The starting design is an antibody Fv modelled against small ribosomal subunit protein bS16, lying across the target's strands and reaching onto a neighboring helix.

Target: MAVKIRLKRMGSKRKPFYRIVVADSRSPRDGRFIEAVGYYNPLTNPVDLKLNEEDILNWLQKGAQPSDTVRNLLGSKGIMQKYHEARFAKK

Starting design: VH: QVQLQQSGPRLVRPSQTLSLTCAISGDSISSSFASWNWIRQSPSRGLEWLGYTFYDFIWTNDYAVSVKSRITVNPDTSRNQFTLQLNSVTPEDTALYYCARMKVSLGKHYWGQGTLVTVSS VL: QSALTQPASVSGSPGQSITISCTGTSSDVGSDNFVSWYQQHPDKAPKVLLYYVSVRPSGVSSRFSGSKSGNTASLTISGLQAEDQADYHCSSGIDAYKLVFGGGTKLTVL

Here is the predicted structure of the unmutated complex.
Amino acid sequence: MAVKIRLKRMGSKRKPFYRIVVADSRSPRDGRFIEAVGYYNPLTNPVDLKLNEEDILNWLQKGAQPSDTVRNLLGSKGIMQKYHEARFAKK
Amino acid sequence: QVQLQQSGPRLVRPSQTLSLTCAISGDSISSSFASWNWIRQSPSRGLEWLGYTFYDFIWTNDYAVSVKSRITVNPDTSRNQFTLQLNSVTPEDTALYYCARMKVSLGKHYWGQGTLVTVSS
Amino acid sequence: QSALTQPASVSGSPGQSITISCTGTSSDVGSDNFVSWYQQHPDKAPKVLLYYVSVRPSGVSSRFSGSKSGNTASLTISGLQAEDQADYHCSSGIDAYKLVFGGGTKLTVL
Repeated sequence: MAVKIRLKRMGSKRKPFYRIVVADSRSPRDGRFIEAVGYYNPLTNPVDLKLNEEDILNWLQKGAQPSDTVRNLLGSKGIMQKYHEARFAKK
Repeated sequence: QVQLQQSGPRLVRPSQTLSLTCAISGDSISSSFASWNWIRQSPSRGLEWLGYTFYDFIWTNDYAVSVKSRITVNPDTSRNQFTLQLNSVTPEDTALYYCARMKVSLGKHYWGQGTLVTVSS
Repeated sequence: QSALTQPASVSGSPGQSITISCTGTSSDVGSDNFVSWYQQHPDKAPKVLLYYVSVRPSGVSSRFSGSKSGNTASLTISGLQAEDQADYHCSSGIDAYKLVFGGGTKLTVL
């Protein structure tokens, strides 16, 4: 089955924050997930972004697909570049 | 290498509180996005998940419905350990108790050595 | 009573294949791919064989395979060996990292 890496909304309507989660693509966005791999609070200054890089890289290597928002967050921390480099090194 | 070392009493009297400790080496309770679990095993019930403590920048605890009114699982980051407290025990709580680090995505599951706890007068 | 149903025992001869079932509900086994399998030898803690239904951790033989259909997960052991004699447990995730276990299956190698 296809798995996604996406934001799960947490907190309240006025003060949302997000877990970054791996989930089955068929699962509802705010529903059940496989594993949490990060935390994202866009309302702080600077933005509070915390990522478990090792877990994320392993999930990417297994074919997990980040949402556009998550892909940008991973890119901002250099994780997408590390993933692409690791794939080319194996090939 | 992650290792889990259990400690605690092996005999507890009915109505008392069962307390067990799981000390962690080779990993930090707060750094790994892993769940830290208590699981027990008896001939009549097999393996039974009791509850966890979990850190993903937010501490979360949750428990099996069967014990939820009597159980607490607490992390202790300063000592890198977590504890089980099970109140008001009966002989049906006699079991082999395990602590376990579980990380579903990677199959990195580590179990303590087990502690056989007898609840008897 | 365990939350997931496994046969109490199964047996097979060396070289054969056997399958152990684990049946739950649409809320656990049938919901997501959170099924795991554990091997337990006497007087030892369980050891993970499979996670995410069918994924083997490093160091686990390819003789162990897993699948799921509906509310039933299956562990298949091919090329049965004497060392496979053990107890086998399934587990399923439920919401928010909560787990349920099967009652366990004793495998006898004849």

Binder residues carry H: or L: for the heavy or light chain, and target residues have no prefix. Numbering runs sequentially along each chain. All structures and outcomes here are computed predictions, untested by experiment.

CDR-H3 meets an acidic patch: H:K103 pairs with D55, H:K108 pairs with E54, and H:S105 hydrogen-bonds to E35. H:F33 rests on A36 and V37, CDR-H2 engages R19 and Y39, and the light chain covers R32, F33 and I34. Each mutant is built on, and compared with, the current lead, initially this design.

## Mutant 1

L:Y97G is disfavored by the calculation. The CDR-L3 tyrosine lies against F33 and hydrogen-bonds to the backbone of A36. Glycine has no side chain to offer, a likely cause, although the mutant cannot be placed reliably.

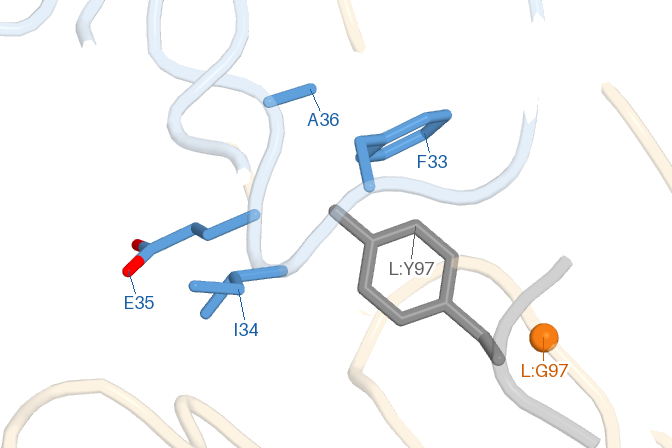
L:Y97G near F33 and A36, with the old side chain gray, the new residue orange and target residues blue. Here and below, any dashes link polar atoms that lie close in one sampled model; a bond that most other predictions lack is treated as absent in the text.

## Mutant 2

H:S105F/H:K108N is expected to hurt badly. In CDR-H3, it removes both the hydroxyl that bonds to E35 and the charge that pairs with E54. No trustworthy pose emerges, and either loss could be responsible.

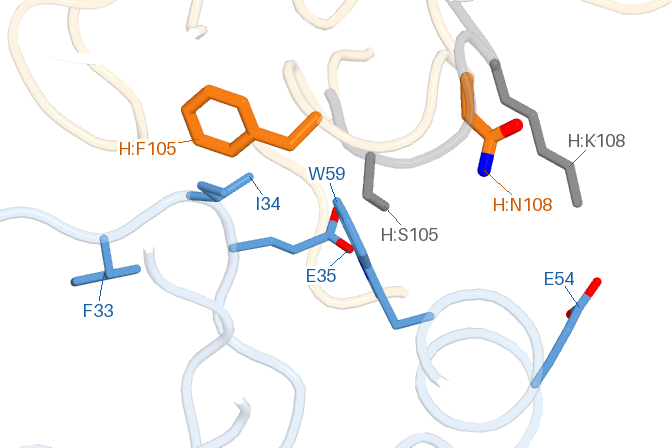
H:S105F/H:K108N laid onto the earlier design's pose, near E35, E54 and W59.

## Mutant 3

The calculation disfavors L:Y97P. Proline, like glycine, lacks the aromatic ring and hydroxyl, and the docking is again uncertain. Together, the two substitutions suggest that tyrosine's reach toward F33 and A36 matters.

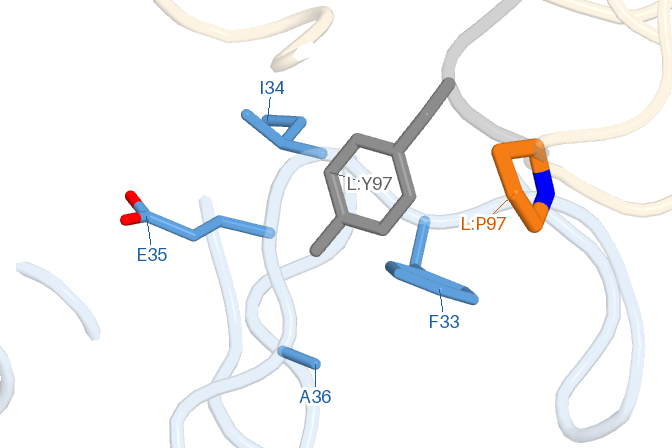
L:Y97P beside the target stretch from F33 to A36.

## Mutant 4

H:S32N/H:S105Y is strongly disfavored. H:S32 in CDR-H1 only grazes N52 and D55, whereas H:S105 sits against W59 while bonding to E35. A ring may be too large there, but the new pose is unreliable and the edits are not separated.

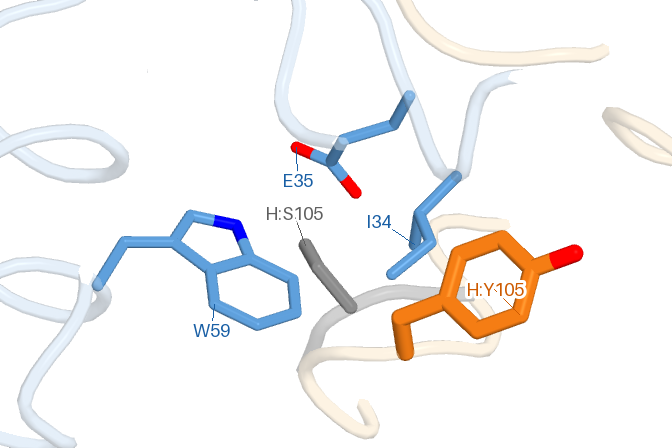
H:S105Y with I34, E35 and W59.

## Mutant 5

L:D32Y/L:A96S leaves the prediction essentially unchanged. In CDR-L1, tyrosine gives up aspartate's salt bridge to R32 and hydrogen bond to S27, merely brushing M1 and D24. The new CDR-L3 serine bonds to the F33 backbone, perhaps compensating. Neither edit is kept.

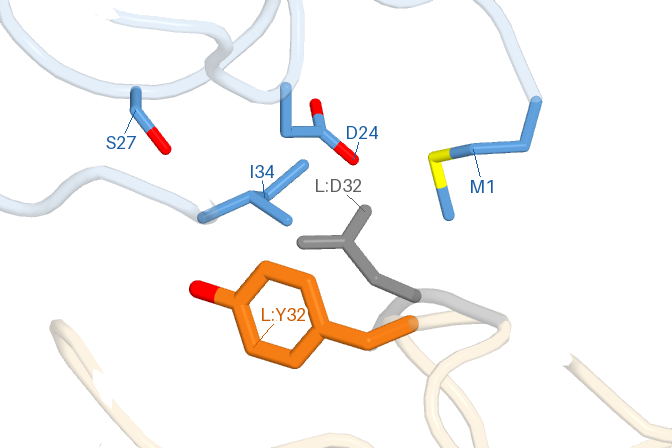
L:D32Y near M1, D24 and S27, with the old binder laid onto the new pose.

## Mutant 6

L:Y51E is expected to hurt. This framework tyrosine has only a glancing contact with K62. Glutamate could in principle pair with that lysine, but the mutant has no dependable placement, and the contacts do not explain the loss.

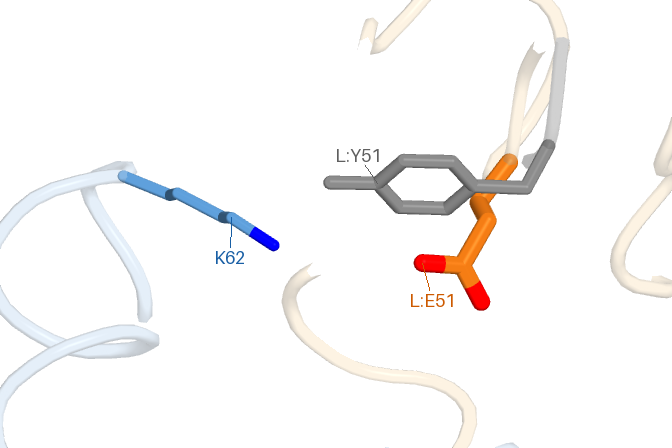
L:Y51E next to K62.

## Mutant 7

The calculation is indifferent to L:D32K. Lysine finds no lasting partner, and the links to S27 and R32 disappear, while L:I94 gains contact with R32. The original salt bridge therefore seems dispensable. The starting design remains the current lead.

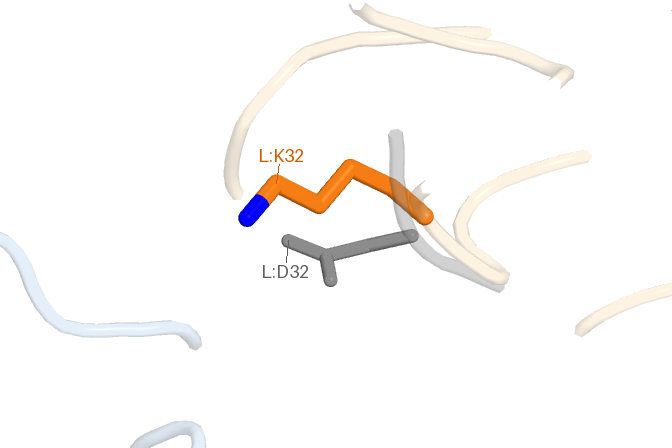
L:D32K, with the old binder laid onto the new pose and no target residue near enough to draw.

## Mutant 8

H:F57G/H:K108R is favored by the calculation. Glycine removes a CDR-H2 ring from Y39 and K50, and H:F33 picks up both contacts, possibly using the vacated room. Arginine preserves the salt bridge to E54. Either edit could supply the gain, and both enter the current lead.

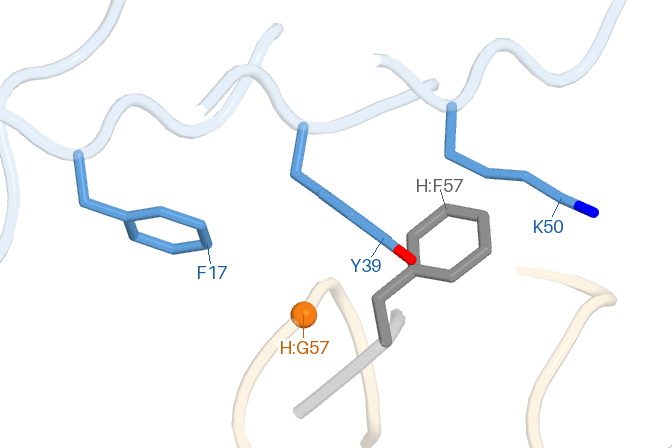
H:F57G with F17, Y39 and K50.

## Mutant 9

H:F54L is expected to help. The CDR-H2 phenylalanine touches A36, whereas leucine makes no consistent target contact. Hydrogen bonds from H:V104 to E35 and from H:S105 to D55 also vanish, so the contacts leave the gain unexplained. The edit is carried forward.

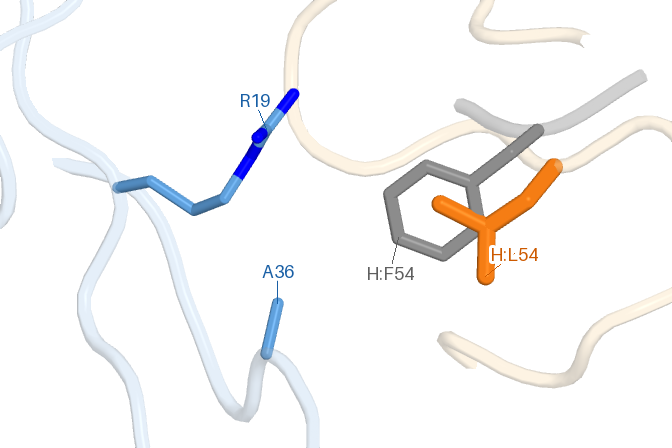
H:F54L near R19 and A36.

## Mutant 10

The calculation heavily disfavors H:K103R/L:Y51F. Arginine still pairs with D55, and phenylalanine still skims K62. Elsewhere, L:Y97 leaves F33 and H:L106 meets E54. These modest shifts do not account for so large a loss, which comes despite two conservative substitutions.

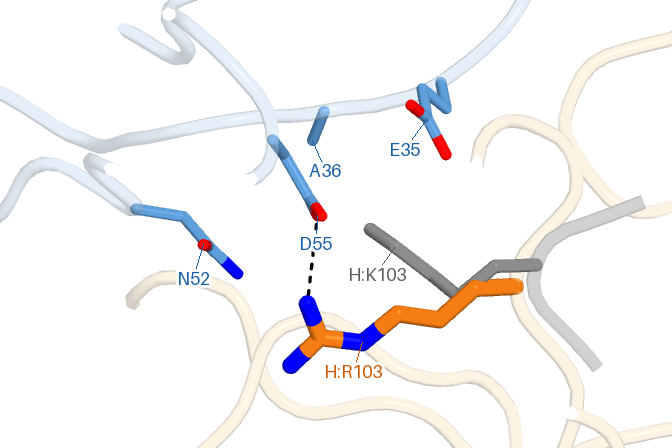
H:K103R among E35, N52 and D55.

## Mutant 11

H:D56Y/L:Y51W is disfavored. In CDR-H2, tyrosine trades the salt bridge with R19 for a hydrogen bond to the A36 backbone, while tryptophan leans on W59 and K62. The added contacts may not repay the lost charge pair, or the loss of H:F33 against V37 and L:F34 against I34.

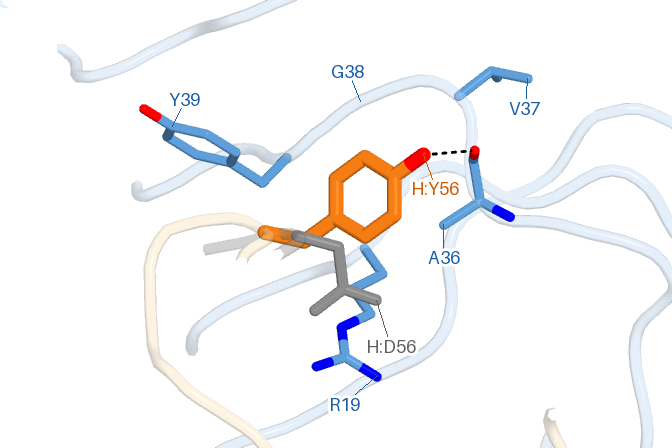
H:D56Y with R19, A36 and G38.

## Mutant 12

H:D56Q/H:I58G is expected to hurt. Neutral glutamine reduces the R19 salt bridge to a hydrogen bond, and glycine drops faint contacts with F17 and R19. Both mutants lacking H:D56 lose ground, suggesting that its charge matters, though each carries a second edit.

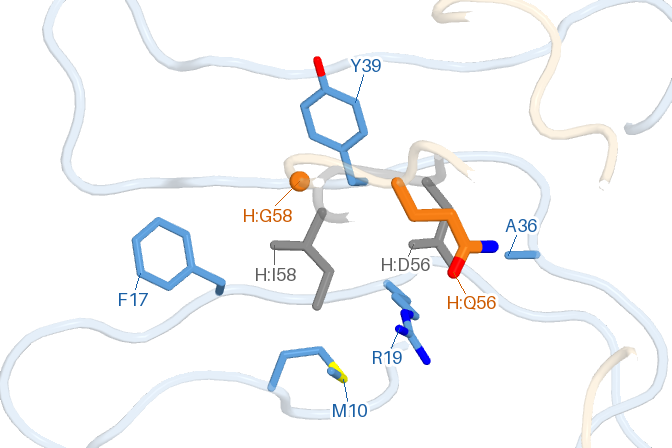
H:D56Q/H:I58G near F17, R19 and A36.

## Mutant 13

The calculation disfavors H:R108K/L:N33D. In the current lead, H:R108 reaches both E54 and D55, whereas lysine reaches only E54. The broader guanidinium group may suit this acidic pair. Position L:33 stays at the fringe of M1, but its new charge could also contribute.

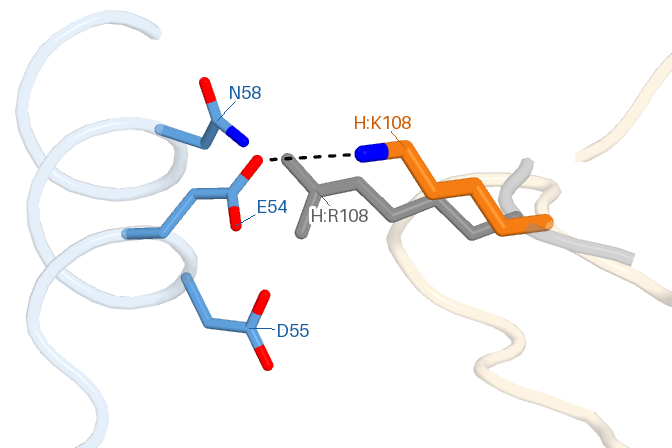
H:R108K beside E54, D55 and N58.

## Mutant 14

H:S105K/L:Y51E is expected to hurt severely. Lysine might seem a match for E35, but it is much longer than the serine lodged by W59. Crowding is only a guess, since the pose is uncertain and L:Y51E is already disfavored alone in the starting design.

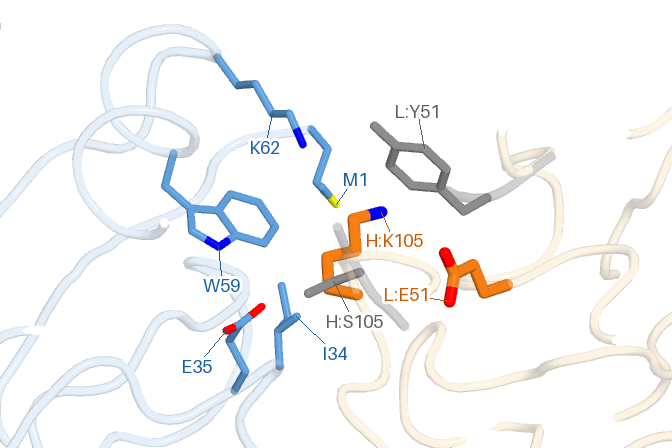
H:S105K/L:Y51E with E35, W59 and K62.

## Mutant 15

H:T60Y/L:Y97G is sharply disfavored. The new CDR-H2 tyrosine lies against M10 and R19 but loses threonine's hydrogen bond to R19, and glycine lets go of F33 and A36. Because L:Y97G is disfavored by itself, the share due to H:T60Y is unclear.

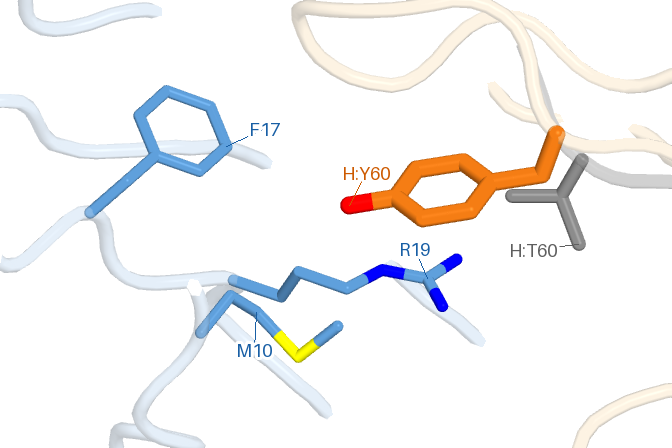
H:T60Y near M10, F17 and R19.

## Mutant 16

The calculation favors L:D32Y/L:D95N. Tyrosine exchanges the R32 salt bridge for contact with M1, and the CDR-L3 asparagine settles against I34, where aspartate only brushed R32. Since L:D32Y brings no net gain alongside L:A96S, a neutral residue beside hydrophobic I34 may be what helps, alone or with the tyrosine. Both edits join the current lead.

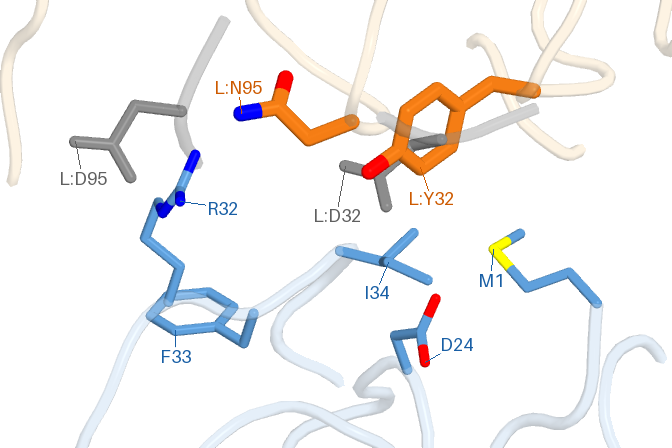
L:D32Y/L:D95N with M1, R32 and I34.

## The resulting design

Mutant 16 is the best overall. It carries H:F54L/H:F57G/H:K108R/L:D32Y/L:D95N, is strongly favored over the start, and has a confidently predicted interface.

Final design: VH: QVQLQQSGPRLVRPSQTLSLTCAISGDSISSSFASWNWIRQSPSRGLEWLGYTLYDGIWTNDYAVSVKSRITVNPDTSRNQFTLQLNSVTPEDTALYYCARMKVSLGRHYWGQGTLVTVSS VL: QSALTQPASVSGSPGQSITISCTGTSSDVGSYNFVSWYQQHPDKAPKVLLYYVSVRPSGVSSRFSGSKSGNTASLTISGLQAEDQADYHCSSGINAYKLVFGGGTKLTVL

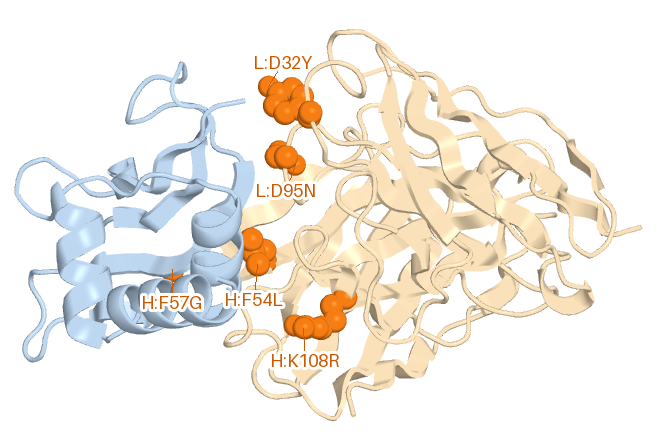
The whole final complex, with the target pale blue, the binder pale orange and side chains that differ from the start as orange spheres.

## What this target wants

The predictions favor positive side chains facing the acidic patch, with H:K103 pairing with E35 and D55, and H:R108 with E54. Between them, a small hydrogen-bonding residue appears to suit H:105. Target R19 calls for complementary chemistry: a carboxylate at H:56, supported by the hydroxyl of H:T60.

Aromatic rings carry much of the remaining interface. H:F33 spans V37 to Y39, K50 and N52, L:F34 meets I34 and W59, and L:Y97 bonds to the A36 backbone. Of these, L:Y97 has direct support from single edits. The calculation also prefers leucine to phenylalanine at H:54 and, within paired edits, glycine at H:57 and neutral residues at L:32 and L:95. A salt bridge to R32 seems optional.

The predictions argue against stripping the ring from L:97 or placing glutamate at L:51. Less certainly, because these changes come only in pairs, they warn against bulky residues at H:105, neutralizing H:D56, and combining H:K103R with L:Y51F.